Designing a minibinder against Staphylococcus L-threonine aldolase

The target is L-threonine aldolase from Staphylococcus, possibly a single domain of it: MTYIFKISKHAINMARKVKQGFIDKGYQLYFDSPTNQQFIILHEDKIKELEQKVKFAIWEKYDDNHRVVRFATSWATTEEQVEKLLSLI

The starting binder is: SYELEAKIKSAEYDPDKDTWRVNLDLEYEDENGEPRTGEALALVPAKNGKLDISALEAYAFPSQ

The two are predicted to dock like this:
């Protein structure tokens, strides 16, 4: 059975800004995602810092001191919110 | 006006996180307008244990 759906253009545009911001600051992507969900490999210390200020999913362990985390954007995500996230990484 | 079309290839429920791990097949245009295909992982919070793909954009950052 085939179920086809679309992801909002605005959410994808904001996610591309998030992805590029992580790349520009030298972080490793778990994979190069074209969707509104971006998967980033973060050190446990950075995760601890970010958890106090930003909402994201902690997905799974990557190695002894890194985890894969997921940031999602939506149709309601603003450029100011993206810039806030990028200021914290 | 949609930039990306997705089709669910497979989905697996993670009971520890109450979340569906979804593999997507994609058709989209890149930033230069070039047609692309690909695959992606998406995490979708469960809705009463069920996969509701409308929640693909749920729990967006930031709330602060």
């Amino acid at each position: 059975m085939t179920y086809i759906f679309k992801i909002s253009k605005h959410a994808i545009n904001m996610a591309r800004k998030v992805k590029q911001g992580f790349i520009d600051k030298g972080y490793q992507l778990y994979f190069d995602s074209p969707t509104n969900q971006q998967f980033i490999i973060l050190h446990e210390d950075k995760i601890k810092e970010l958890e106090q200020k930003v909402k994201f999913a902690i997905w799974e362990k990557y190695d002894d001191n890194h985890r894969v985390v997921r940031f999602a954007t939506s149709w309601a995500t603003t450029e100011e919110q993206v810039e806030k996230l990028l200021s914290l990484i | 006006s949609y930039e990306l079309e997705a089709k669910i290839k497979s989905a697996e429920y993670d009971p520890d996180k109450d979340t569906w791990r979804v593999n997507l097949d994609l058709e989209y245009e890149d930033e230069n307008g070039e047609p692309r295909t690909g695959e992606a992982l998406a995490l979708v919070p469960a809705k009463n244990g069920k996969l509701d793909i409308s929640a693909l954009e749920a729990y967006a950052f930031p709330s602060q």

All structures and binding outcomes here are computed predictions, with no experimental measurement behind them.

Is predicted binding worse or better with Y2L/E3V/A58Q? Far worse, and no reliable bound structure emerges. Binder Glu3 originally rests against target Lys9, while the other two positions contribute little contact. Losing an acid beside lysine may matter, but these sparse contacts do not explain so large a drop.

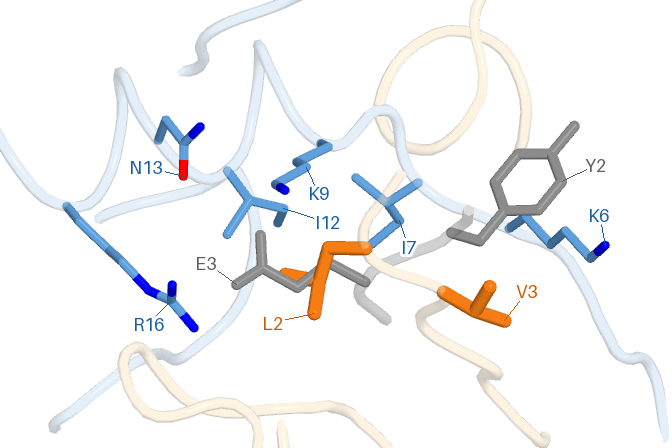
E3V and Y2L near target Lys6, Ile7 and Lys9, with old side chains gray, new ones orange and target residues blue. These views use one predicted model apiece and draw its polar contacts as dashes; the description keeps to bonds found in a majority of the models.

How does E3Y/F61S/Q64Y alter the way the binder recognises the target? Predicted recognition worsens sharply, leaving the binder's placement uncertain. Binder Phe61 normally nestles among target Val18, Phe71, Val82 and Leu85. Small, polar serine cannot fill that hydrophobic pocket, making it the likeliest culprit.

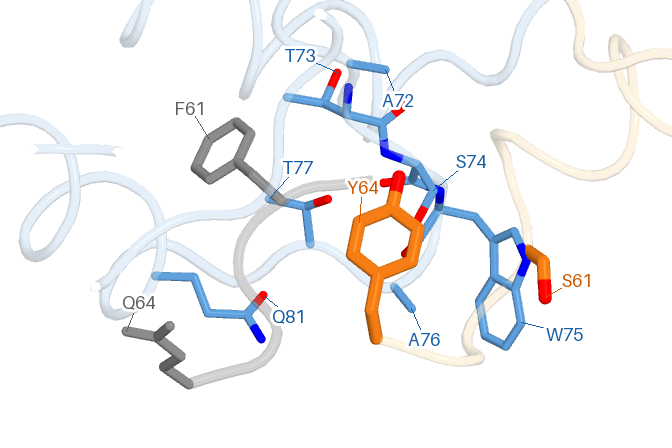
F61S and Q64Y, overlaid on the earlier pose, near target Ala72, Thr73 and Gln81.

Is the E3K/E31I/A58G variant expected to hold onto the target as well as before? No, far less well, with no clear docking position. Binder Glu3 and Glu31 ordinarily touch target Lys9 and Arg16, so reversing one charge and removing the other may spoil the electrostatic match.

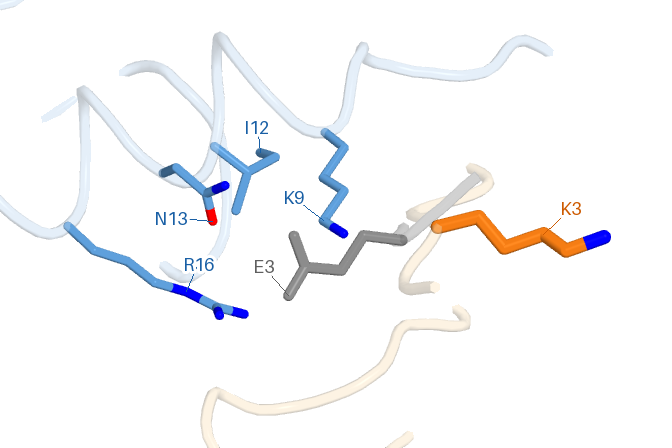
E3K near target Lys9, Ile12 and Arg16.

How's predicted binding affected by L4A/K17Q/L56F? Very negatively. Binder Ala4 keeps the backbone hydrogen bond to target Ile7 but lacks leucine's reach to Ile12, Pro34 and Thr35. Binder Gln17 loses lysine's hydrogen bond to the target Trp59 backbone. Binder Phe56 touches target Phe5 and Ile7, but its backbone no longer bonds to Gln37. New contacts along the binder's first strand apparently cannot compensate.

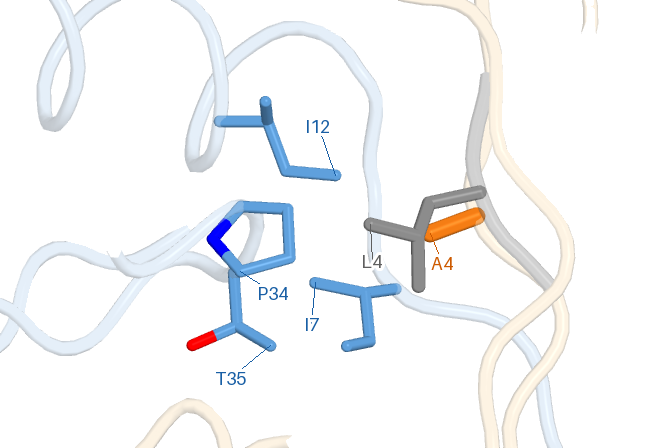
L4A near target Ile7, Ile12, Pro34 and Thr35.

Is modelled binding worse or better with E39K/E57R? Far worse, without a dependable complex. Binder Glu39 only grazes the target, but Glu57 hydrogen-bonds to target Ser8 and the backbones of Ser8 and Trp75. A carboxylate accepts bonds from backbone amides, a job that arginine's side chain, a donor, probably cannot take over.

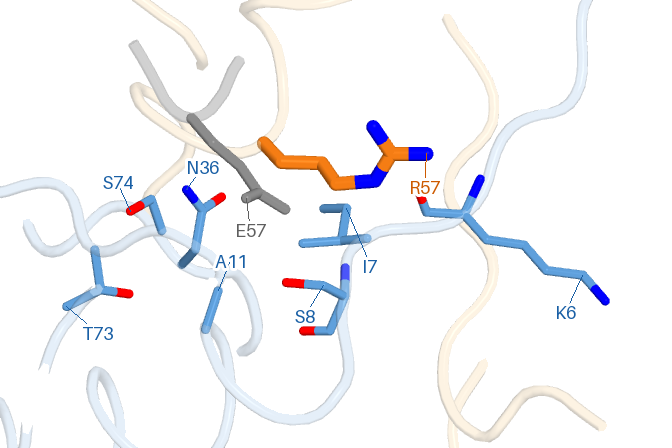
E57R, overlaid on the earlier pose, near target Ser8, Asn36 and Ser74.

How does E29Q/E31D/E57D alter computed recognition? It worsens greatly, and no bound arrangement is convincing. Aspartate keeps the charge at binder position 57 but is one carbon shorter, perhaps too short to bridge target Ser8 and Trp75. The other mutations, both beside target Arg16, may also contribute.

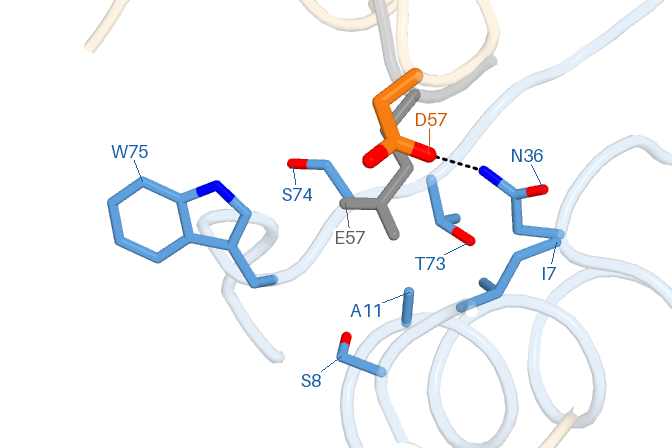
E57D near target Ser8, Ser74 and Trp75.

Is E3K/K7Y/L43I predicted to hold on as well as the running best? No, much less well, and its placement is unresolved. Binder Leu43 normally lies against target Phe39, Trp59 and Arg70, with backbone bonds to Gln37 and Arg70. Isoleucine branches closer to the backbone and might disturb this fit, while binder Lys3 might repel target Lys9.

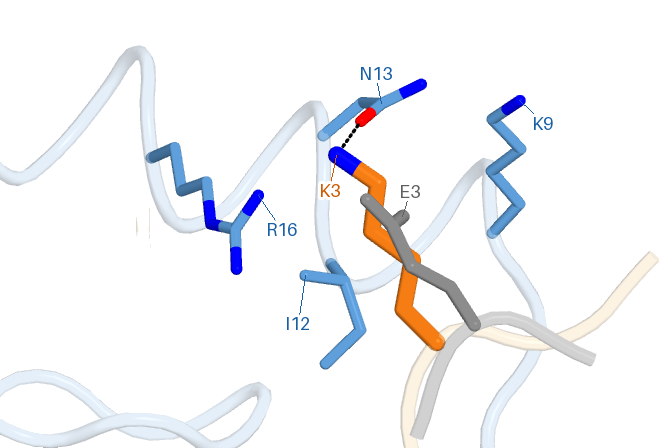
E3K beside target Lys9, Ile12 and Asn13.

How's computed binding affected by I8V/Y59D? Positively, so this design replaces the start as the running best. Both original residues hardly reach the target. Now binder Val8 touches target Tyr3 and pairs with its backbone, while binder Asp59 forms a salt bridge with target Lys55. Binder Thr19 also meets target Trp59. Longer strand pairing and complementary charge could each explain the gain.

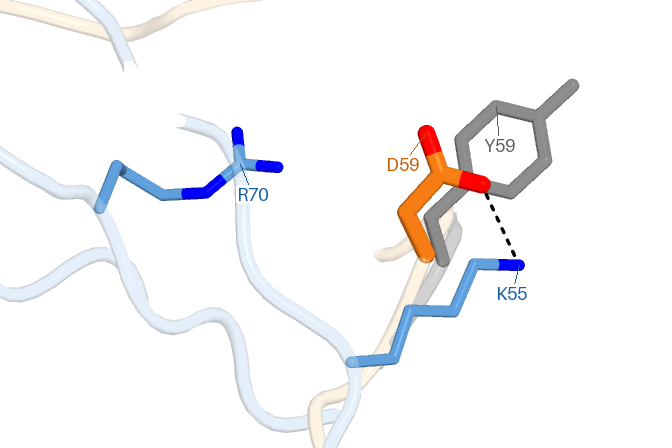
Y59D near target Lys55 and Arg70.

Is predicted binding worse or better with L43I/L56E/E57F? Far worse, with no trustworthy bound structure. Glutamate puts a charge where binder Leu56 covers hydrophobic target Phe5 and Ile7, and phenylalanine cannot make binder Glu57's side-chain hydrogen bonds. Both plausibly mismatch their surroundings.

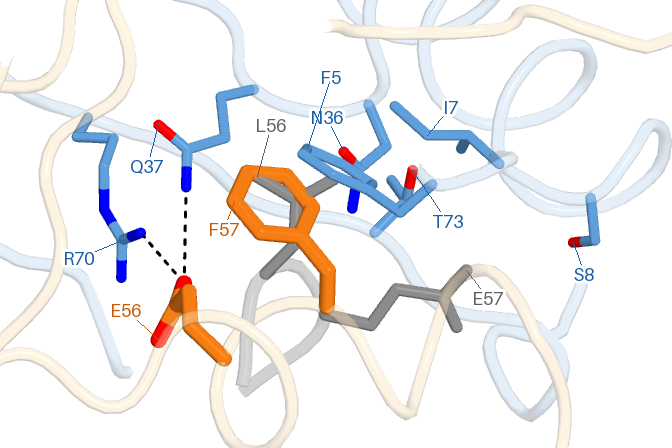
E57F and L56E near target Phe5, Ile7 and Ser8.

How does A60F/S63L alter modelled recognition? It worsens considerably. Binder Phe60 touches target Thr73, as alanine does, and binder Leu63 gains target Val54. However, binder Leu56 loses a backbone bond to target Asn36, and binder Asp59 sits less closely against target Lys55. The extra bulk may displace this binder loop.

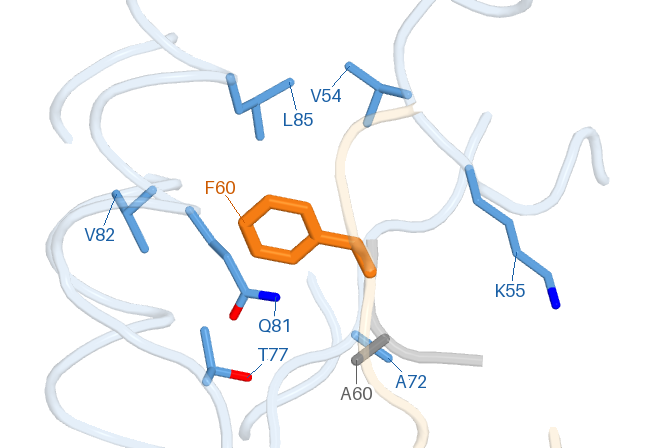
A60F near target Val54, Lys55, Ala72 and Gln81.

Is E31Y/I53L/E57I expected to hold on as well as before? No, far less well, and it finds no definite position. The swap at binder position 53, beside target Phe5, is conservative. Likelier causes are the lost acids, one beside target Arg16 and the other bonded to target Ser8 and Trp75.

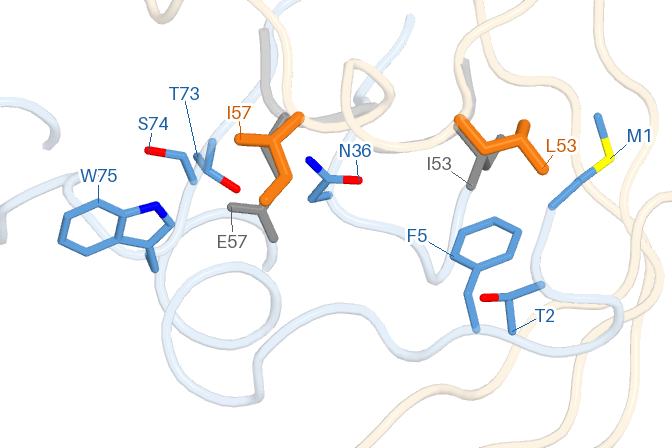
E57I and I53L near target Phe5, Ser74 and Trp75.

How's predicted binding affected by A6Q/Y28D/E57K? Very negatively, leaving the complex uncertain. Binder Ala6 pairs closely with target Phe5, where glutamine may be crowded. Aspartate removes the binder Tyr28 ring from target Pro34, and lysine reverses binder Glu57's charge. Any of these could be responsible.

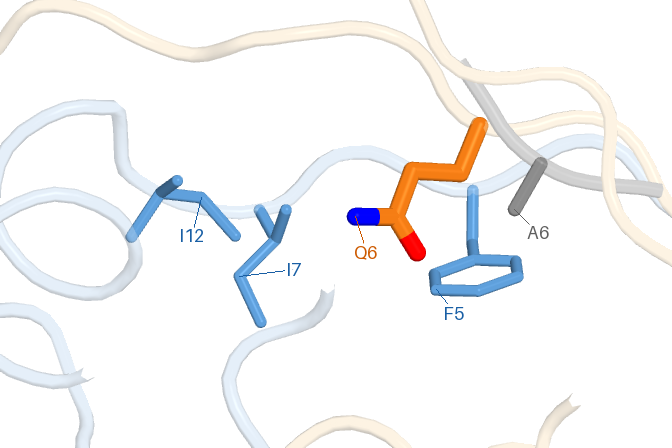
A6Q near target Phe5, Ile7 and Ile12.

Is computed binding worse or better with L4F/A40L/E57F? Far worse, with no credible docking. Binder Leu4 fits among target Ile7, Ile12, Pro34 and Thr35, and binder Ala40 lies against target Phe31. Larger side chains may overfill these sites, compounding the loss of binder Glu57's carboxylate.

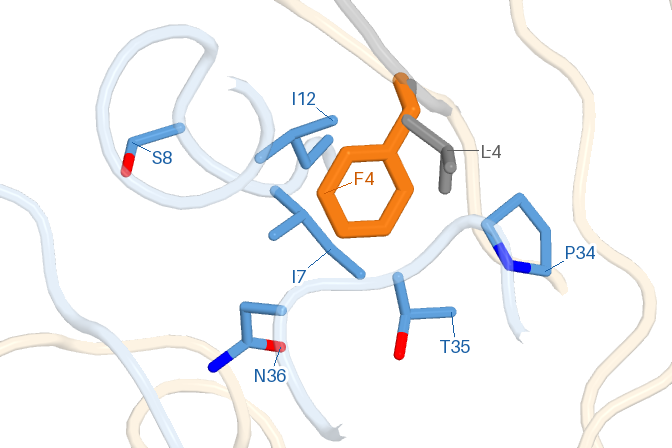
L4F, overlaid on the earlier pose, near target Ile7, Ile12 and Pro34.

How does R21S/L56G alter predicted recognition? It worsens sharply, and the binder cannot be placed reliably. Glycine strips away binder Leu56's cover of target Phe5 and Ile7 and may loosen the loop. Serine also offers target Trp59 less surface than binder Arg21, though their effects cannot be separated.

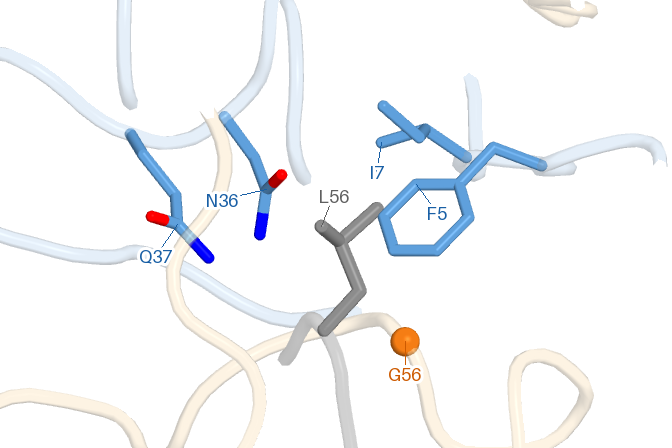
L56G near target Phe5, Ile7, Asn36 and Gln37.

Is D30E/I53R predicted to hold on as well as the running best? No, it holds on less well. Binder position 30 contributes little either way. Binder Ile53 rests on target Phe5, whereas arginine only skims that region, and binder Ala6 loses its packing there too. Poorer hydrophobic cover probably outweighs a new salt bridge between binder Glu5 and target Lys6.

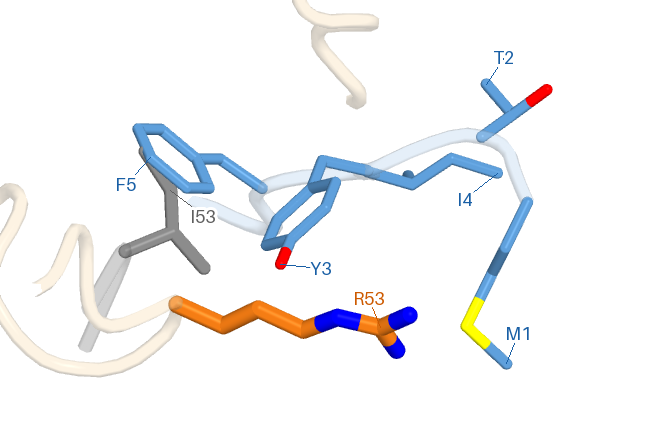
I53R near target Thr2, Tyr3, Ile4 and Phe5.

How's modelled binding affected by K17V/Q64H? Negatively. Binder His64 meets target Lys55, where glutamine only brushes target Gln81. But binder Val17 loses lysine's packing and hydrogen bond with target Trp59, and binder Thr19 loses that partner too. Valine, short and nonpolar, seems unable to do lysine's job.

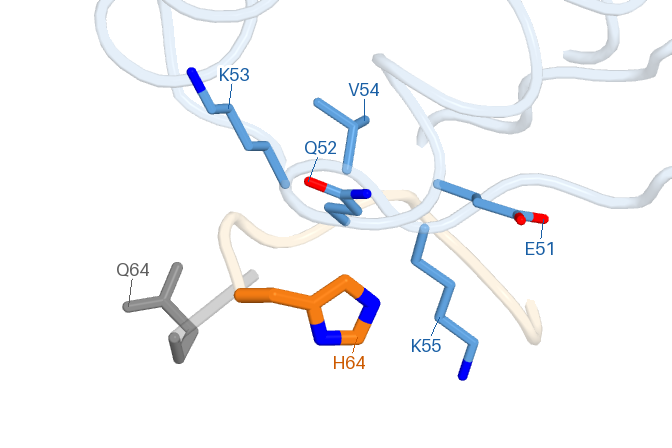
Q64H near target Lys53, Val54 and Lys55, with the old binder overlaid on the new pose.

Is predicted binding worse or better with L26Q/E57L/Q64N? Far worse, without a well-defined complex. Binder Leu26 normally lies on target Pro34 and Thr35, where glutamine is probably too polar. Leucine at binder position 57 has the opposite problem, offering no side-chain acceptor to target Ser8 or Trp75.

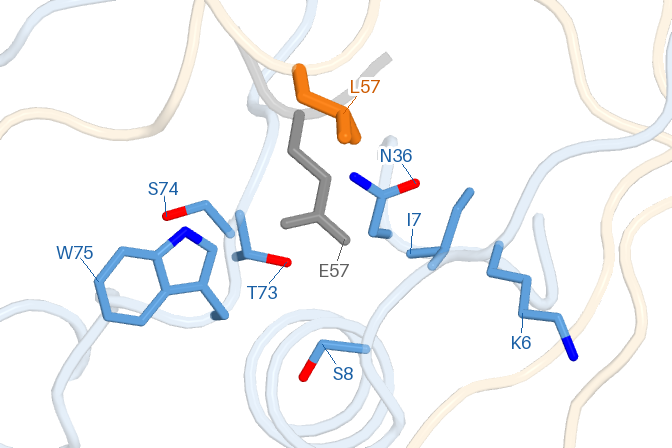
E57L near target Ser8, Ser74 and Trp75.

How does E3S/R21A/P62E alter computed recognition? It improves, giving a new running best. Binder Glu62 forms a backbone hydrogen bond with target Lys55, replacing one from binder Phe61, perhaps because removing proline frees an amide. Binder Asp59 switches its salt bridge from target Lys55 to Arg70, and binder Ala21 still touches target Trp59. Binder Ser3 gives up the salt bridge that Glu3 makes with target Lys6 in the previous best, so that acid is dispensable here. No single mutation can take the credit.

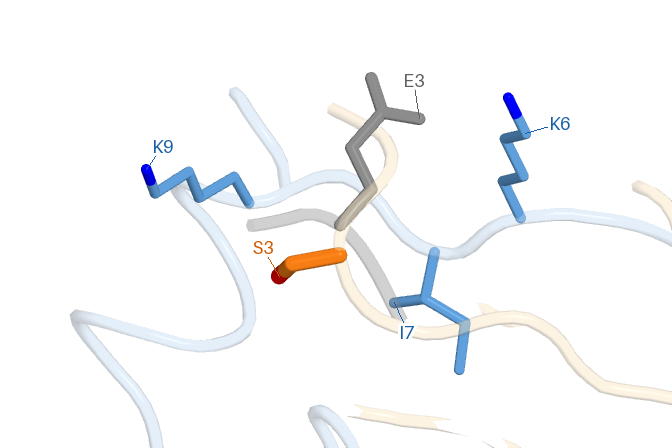
E3S near target Lys6, Ile7 and Lys9.

The best design overall carries E3S/I8V/R21A/Y59D/P62E and is predicted to bind far better than the start: SYSLEAKVKSAEYDPDKDTWAVNLDLEYEDENGEPRTGEALALVPAKNGKLDISALEADAFESQ

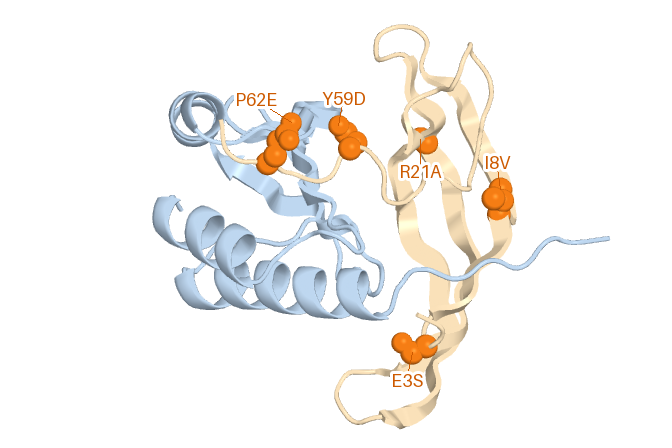
The final complex, with the target pale blue, the binder pale orange and side chains that differ from the start as orange spheres.

What does this target want from a binder? The predictions favor a strand whose Leu4 and Ala6 pair with the backbone of target Ile7 and Phe5, surrounded by the binder's hydrophobic Leu26, Ile53 and Leu56. They also favor binder Leu43 against target Phe39, a long donor such as binder Lys17 reaching target Trp59, and aromatic binder Phe61 beside target Phe71, Val82 and Leu85. Binder position 57 appears to need glutamate's length and charge: every replacement fares far worse, although none is tested alone.

The improved designs add an acid at binder position 59 near target Lys55 and Arg70 and a backbone bond from position 62, alongside smaller residues at 3, 8 and 21. The predictions argue against charges at binder positions 53 and 56, extra bulk at 60 and 63 together, and shrinking the hydrophobic anchors, with each lesson inferred from mutations made in combination.